Designing a minibinder against a YbaK domain protein

The target is a YbaK/aminoacyl-tRNA synthetase-associated domain-containing protein, and the sequence used here may be just one domain of it.

Target sequence: MDKLVFESLADLGMDYTIVEHPPALTTEEADRYIEGVEGVRTKSMFLTNKKKTAFYLLIMDDQKQLDMDQFRDLVGANRIRMASSDSLMEKMHLPAGAVSVFGLLHNVDKDIQVFFDKEILSEPILTFHPNVNTKTIFVKTEDVLRFVEEIGFSATIVDWG

The binder is a 63-residue miniprotein with two helices.

Starting binder: QSEPELEDEITEVILRLFRLHRQLRRQLAEGSSEADIAGLRRRMASARERLRELERRRRRRRR

Structure prediction before any mutation:
Amino acid sequence: MDKLVFESLADLGMDYTIVEHPPALTTEEADRYIEGVEGVRTKSMFLTNKKKTAFYLLIMDDQKQLDMDQFRDLVGANRIRMASSDSLMEKMHLPAGAVSVFGLLHNVDKDIQVFFDKEILSEPILTFHPNVNTKTIFVKTEDVLRFVEEIGFSATIVDWG
Amino acid sequence: QSEPELEDEITEVILRLFRLHRQLRRQLAEGSSEADIAGLRRRMASARERLRELERRRRRRRR
């Protein structure tokens, strides 16, 4: 699972730092394992519309609550919900606890729309699980945005106003 | 084929697609010939087909 992440980053010449830890089952557990290390703790919200005709990945601060109505209006959908674990496995080959931008490597149809909350982009380092919940990867914010573009997605920056 | 071997092959095909996609972007930006672009698109299509086959095998093993 994580070999693909590391080889992709290496191919792009992107530096990163890794912290290995026991399986992180919650964001609170993950945050404790990396307490005191610089980097924005993010969560990745994998969302869909009711008919499952569109899929969205929104990266945001793990302490922030998503306003579902604002996101629904942003993407022009009638109804937005969290995508099921079945959809997550189908589209990104990931369990719920390991969702991140790196799951996009498995989305070969490139049919997930990618969004970054503007608020996390002001800090120099972002953190993610690299497709496993036993590691946390620390990557430069600018490199994360470039990574998303390099693997074939367009990142939309969301400003909630 | 063992599960670790299947996952390794899936990883290799995804990396190949990633590298082909980067090459396609470079050639489009450089204004490469239609024949070169078409060749890259055919290679990408073949790799996607292979990946779909491997993913079908992976799904069957998870059942």

The site on the target is mostly helical. It mixes nonpolar residues (Leu4, Leu12, Leu105, Val108, Ile151) with acidic ones (Glu7, Asp11, Asp109, Glu149, Glu150) and includes His93 and His106. At the start, the binder's first helix lies across target Leu4, Asp11, Leu12 and Ile151, while its second meets the loops carrying target His93, Val108 and Asp109.

All structures and binding effects here come from computation, not measurement. Each mutant is made from the running best, initially the starting binder, and compared with it. Mutations are always in the binder.

1. Problem: Does the arginine 22 to tyrosine mutant show enhanced predicted affinity over the running best? Solution: No, diminished. Arg22, in the first helix, rests against target Leu12, whereas the mutant has no reliable binding pose. Arginine offers a flexible nonpolar stem and a positive tip. A stiff, neutral ring probably suits this acidic neighbourhood less well.

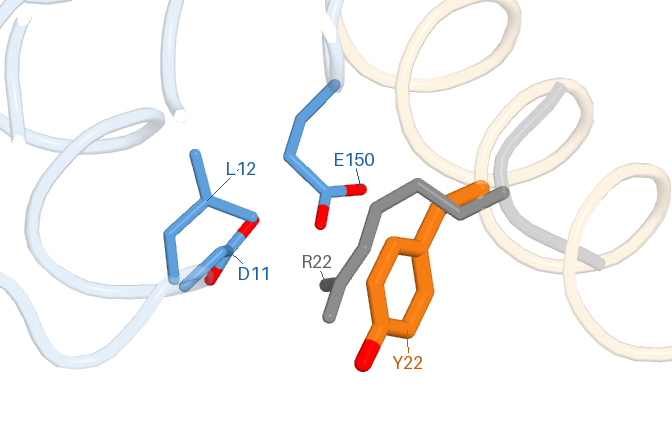
Arginine 22 to tyrosine near target Asp11, Leu12 and Glu150, with the old side chain in gray, the new one in orange and target residues in blue. The close-ups each come from a single predicted structure, whose polar contacts are dashed; only those that persist from model to model count as bonds in the text.

2. Problem: Do arginine 48 to alanine and arginine 52 to phenylalanine together render the binder less effective in the model? Solution: Yes, less effective. In the second helix, Arg48 only grazes target Val108, while Arg52 forms a salt bridge with target Asp109. The mutant cannot be placed with confidence. Phenylalanine has no charge to offer aspartate, a plausible cause, though the two mutations are not separated here.

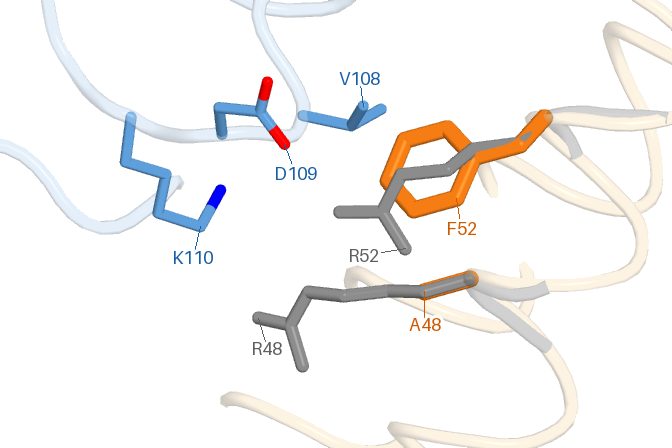
Arginine 48 to alanine and arginine 52 to phenylalanine, laid onto the earlier pose beside target Val108, Asp109 and Lys110.

3. Problem: If we change leucine 15 to valine, do we lose predicted affinity? Solution: Yes, it falls sharply. Leu15, in the first helix, packs against target Leu4 and Glu7, and with valine no convincing complex emerges. Valine is also nonpolar, but it is shorter and branches next to the backbone, so it may fail to fill the same space.

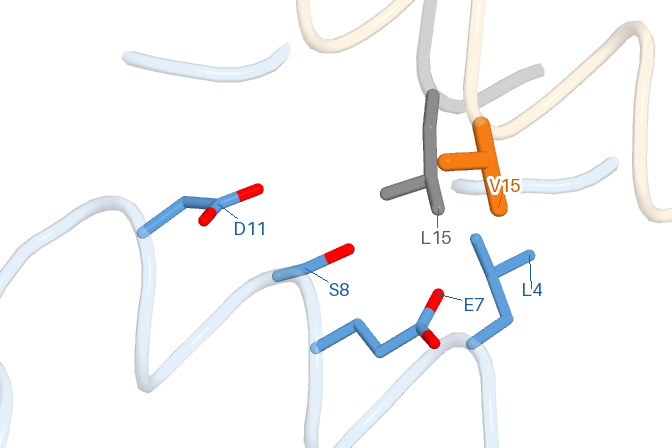
Leucine 15 to valine, with target Leu4, Glu7, Ser8 and Asp11.

4. Problem: Does the mutant with glutamate 7 to proline and arginine 48 to proline show enhanced computed affinity? Solution: No, diminished. Binder Glu7 brushes target His93, and Arg48 brushes target Val108. The mutant's pose is uncertain. Such light contacts explain little, but proline lacks the backbone hydrogen a helix needs, and each helix now receives one. Either or both could be distorted.

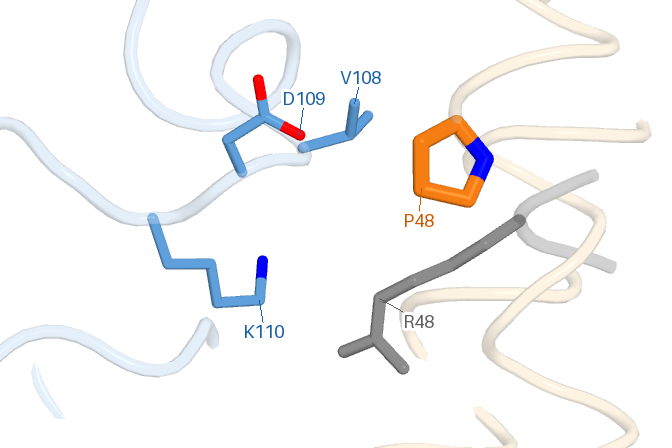
Arginine 48 to proline, with target Val108, Asp109 and Lys110.

5. Problem: Are glutamate 7 to lysine and leucine 15 to methionine predicted to make the binder less effective? Solution: Yes, much less. One mutation reverses a charge at the fringe near target His93. The other puts a flexible, unbranched chain where leucine meets target Leu4 and Glu7. No dependable pose remains. The valine mutant makes position 15 the likelier culprit, but this pair cannot prove it.

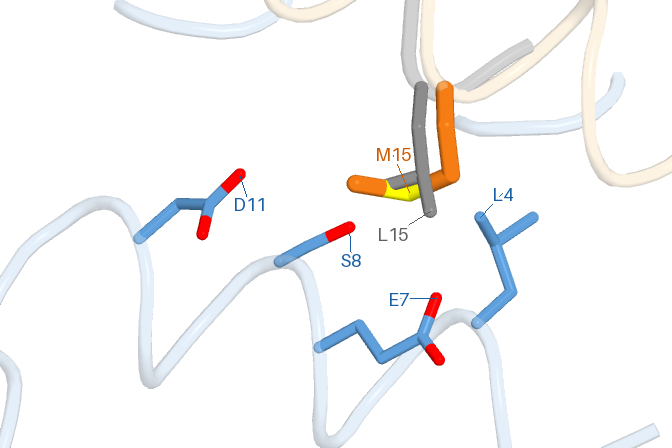
Leucine 15 to methionine, with target Leu4, Glu7, Ser8 and Asp11.

6. Problem: If we change leucine 15 to lysine, does modelled affinity drop? Solution: Yes, steeply. Leucine's packing on target Leu4 and Glu7 gives way to an unresolved pose. Lysine might seem a good partner for the glutamate, but this position appears to need compact nonpolar bulk, and partly burying a charge is costly.

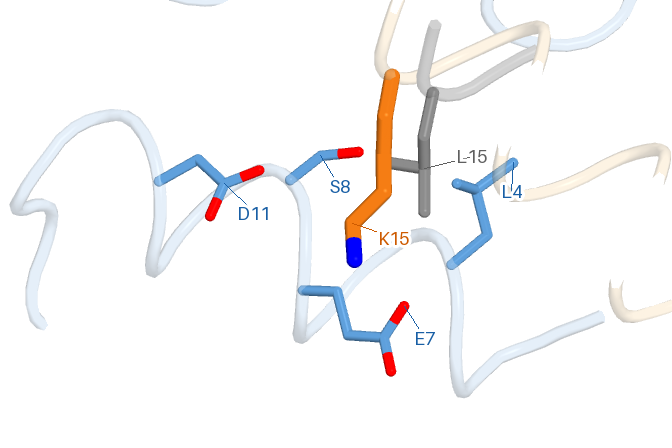
Leucine 15 to lysine, with target Leu4, Glu7, Ser8 and Asp11.

7. Problem: Does combining leucine 15 to methionine with arginine 19 to asparagine enhance predicted affinity? Solution: No, it is greatly diminished. Arg19, one helical turn from Leu15, makes a salt bridge with target Asp11, which short, neutral asparagine cannot reproduce. The packing on target Leu4 is altered at the same time, and the model finds no trustworthy pose. Either mutation could be responsible.

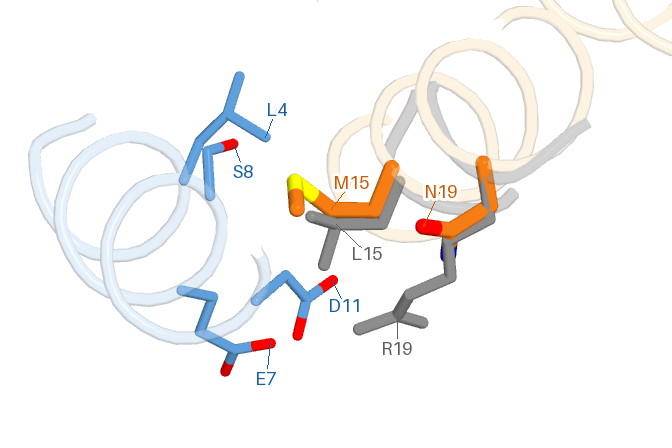
Leucine 15 to methionine and arginine 19 to asparagine, laid onto the earlier pose beside target Leu4, Glu7, Ser8 and Asp11.

8. Problem: Do glutamate 7 to tryptophan and arginine 19 to glutamate render the binder less effective, as computed? Solution: Yes, far less effective. A bulky ring replaces the glancing contact with target His93, and an acid replaces the partner of target Asp11. The binder has no well-defined placement. Repulsion between the two acids is a reasonable explanation, although tryptophan may contribute.

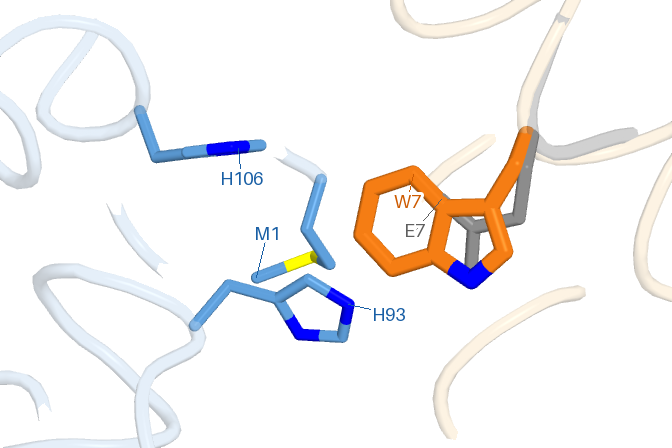
Glutamate 7 to tryptophan, laid onto the earlier pose beside target Met1, His93 and His106.

9. Problem: If we change arginine 48 to glutamine, do we expect to lose affinity? Solution: No, affinity is roughly kept. Arginine's faint touch on target Val108 disappears, and glutamine makes no lasting contact. Position 48 therefore seems not to need its charge, which points, without proof, toward Arg52 in mutant 2. The starting binder remains the running best.

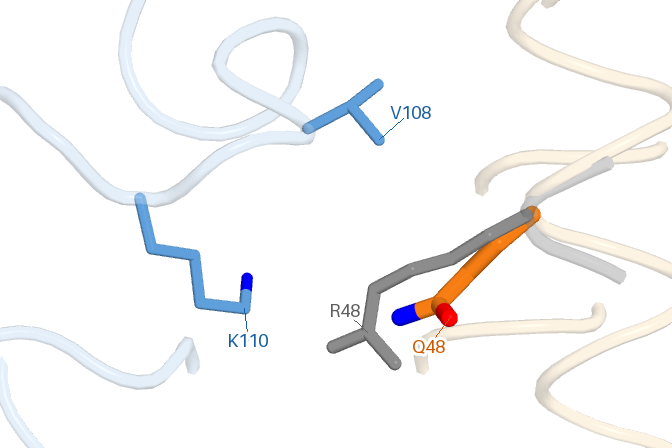
Arginine 48 to glutamine, with target Val108 and Lys110.

10. Problem: Does the histidine 21 to tyrosine mutant show enhanced predicted affinity over the running best? Solution: Yes, enhanced. His21, in the first helix, lies on target Gly152. Tyrosine keeps that contact and also reaches target Lys110 and Ile151, its larger ring apparently covering more surface. Elsewhere, binder Leu17 now meets target Val108, and binder Glu55 packs against and hydrogen-bonds to target His93, so the benefit may be spread across the interface. This mutant becomes the running best.

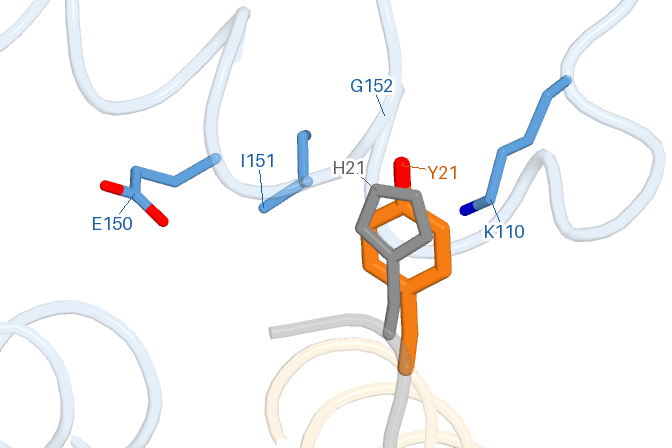
Histidine 21 to tyrosine, with target Lys110, Glu150, Ile151 and Gly152.

11. Problem: Does arginine 63 to histidine make the binder less effective in the model? Solution: No, about equally effective. This residue ends the chain, beyond the second helix, and neither side chain holds a contact with the target. The mutation is not carried forward.

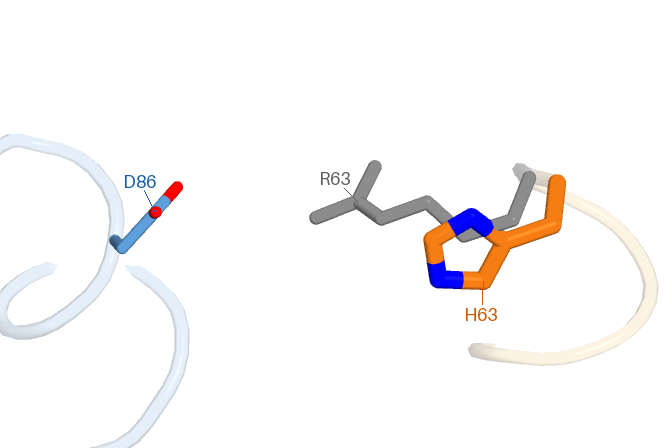
Arginine 63 to histidine, with target Asp86.

12. Problem: If we change leucine 15 to threonine and phenylalanine 18 to alanine, do we lose computed affinity? Solution: Yes, affinity falls. Leu15 packs on target Leu4 and Glu7, and Phe18 spans target Ser8, Asp11, Leu12 and Ile151. The mutant adopts a different pose, with Thr15 making no stable contact and Ala18 against target Gly97. Shrinking both side chains probably removes too much of the nonpolar surface that positions the first helix.

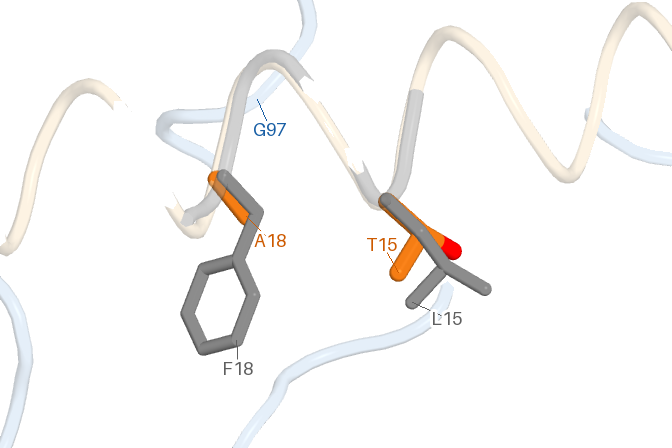
Leucine 15 to threonine and phenylalanine 18 to alanine, with the old binder laid onto the new pose near target Gly97.

13. Problem: Does the arginine 58 to lysine mutant show enhanced modelled affinity? Solution: No, comparable. Arg58, late in the second helix, packs against target His93 and hydrogen-bonds to it. Lysine keeps the charge but only skims the histidine, suggesting that the closer contact adds little. The running best is unchanged.

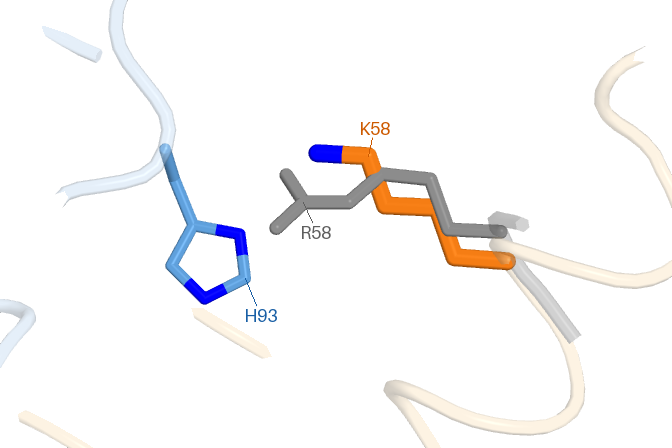
Arginine 58 to lysine, with target His93.

14. Problem: With Tyr21 now present, is leucine 15 to lysine predicted to render the binder less effective? Solution: Yes, far less effective. As in mutant 6, replacing the leucine that sits on target Leu4 and Glu7 leaves no credible pose. The extra contacts around Tyr21 seem unable to make up for it.

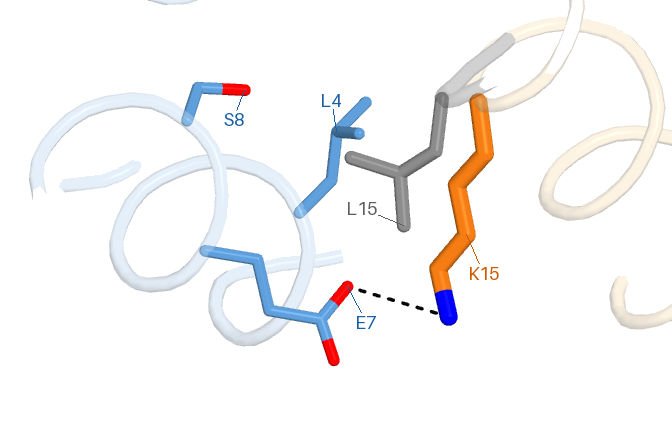
Leucine 15 to lysine, with target Leu4, Glu7 and Ser8.

15. Problem: If we change arginine 58 to asparagine, do we lose predicted affinity? Solution: No, it stays about level. The shorter, neutral side chain lets go of target His93, and binder Arg25 also loses its hydrogen bond to the backbone of target Glu149. Both interactions appear dispensable, but nothing is gained and the mutation is not kept.

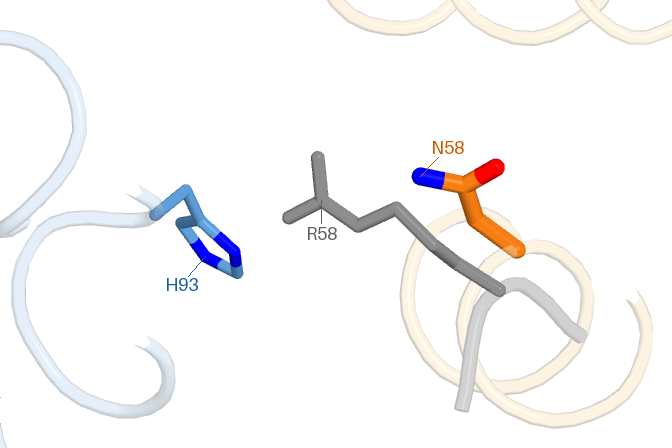
Arginine 58 to asparagine, with target His93.

16. Problem: Does the mutant with phenylalanine 18 to valine and glutamate 55 to tyrosine show enhanced computed affinity? Solution: Yes, greatly enhanced. Val18 gives up phenylalanine's contacts with target Ser8, Asp11 and Leu12, keeping only Ile151. In the second helix, Glu55 touches target His93 alone, whereas Tyr55 packs against target His93, His106 and Val108 and hydrogen-bonds to His106. A ring with a polar tip suits such a mixed surface. Binder Asp8 gains a salt bridge with target Lys3, binder Ile14 reaches target Leu105 and binder Leu15 reaches target Ser8, while binder Leu17 leaves target Val108. The smaller valine may let the first helix settle differently, but neither mutation is tested alone, so the credit belongs to the pair. Both join Tyr21 in the running best.

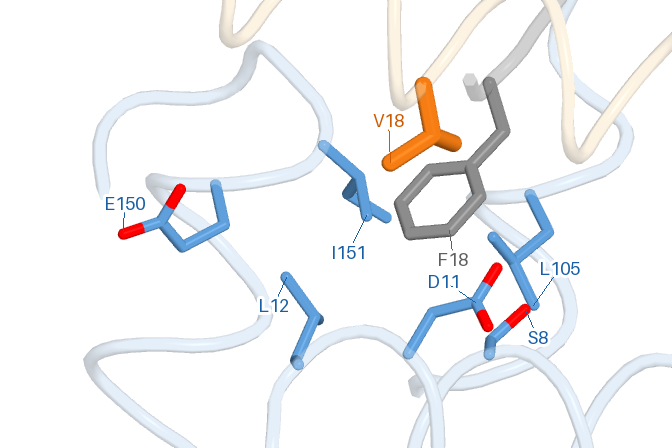
Phenylalanine 18 to valine, with target Ser8, Asp11, Leu12, Leu105, Glu150 and Ile151.

17. Problem: Does valine 18 to alanine render the binder less effective in the model? Solution: Yes, less effective. Valine rests on target Ile151, while alanine keeps no steady hold on the target, and binder Arg22 loses a salt bridge with target Glu150. Position 18 apparently needs enough nonpolar bulk to reach the isoleucine. Valine stays.

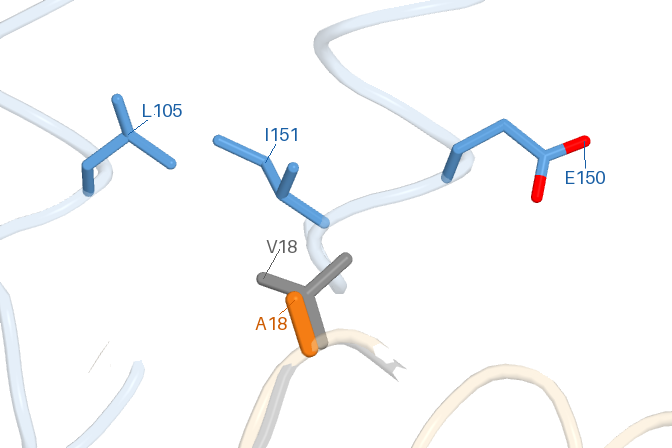
Valine 18 to alanine, with target Leu105, Glu150 and Ile151.

The overall best is mutant 16, which carries phenylalanine 18 to valine, histidine 21 to tyrosine and glutamate 55 to tyrosine. It is predicted to bind far better than the starting binder, with a confidently modelled interface.

Final binder: QSEPELEDEITEVILRLVRLYRQLRRQLAEGSSEADIAGLRRRMASARERLRELYRRRRRRRR

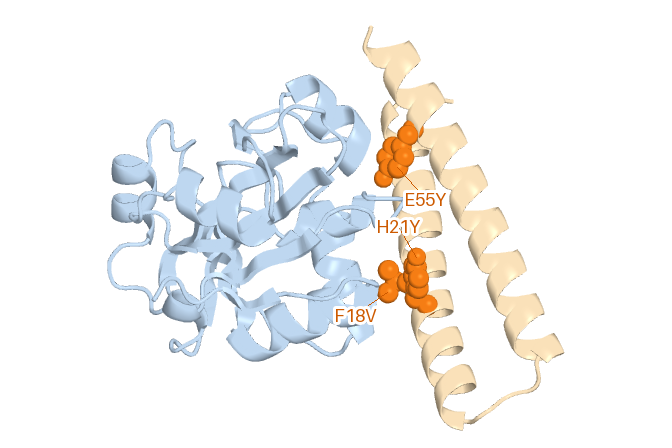
The whole final complex, with the target in pale blue, the binder in pale orange and side chains that differ from the start as orange spheres.

For this target, the predictions favor a nonpolar stripe along the binder's first helix. Thr11, Ile14 and Leu15 gather on target Leu4, and leucine at 15 is the clearest preference, since every mutant replacing it fares worse. Position 18 needs a nonpolar side chain that reaches target Ile151, with valine serving in combination with Tyr55. On the second helix, that tyrosine covers target His93, His106 and Val108, while Leu51 also rests on Val108. Tyrosine is favored over histidine at 21, although it is not among the final model's steady contacts.

Around this core, the predictions favor complementary charges: binder Arg19 with target Asp11, Arg22 and Arg25 with target Glu150, Arg52 with target Asp109, and Asp8 with target Lys3. Support for keeping Arg19 and Arg52 comes from double mutants, and Arg25 and Asp8 are never varied. Positions 48, 58 and 63 look more forgiving, accepting the polar replacements tried. The predictions argue against shortening or charging position 15, trimming 18 to alanine, putting tyrosine at 22 and, more tentatively, placing proline in the helices or an acid opposite target Asp11.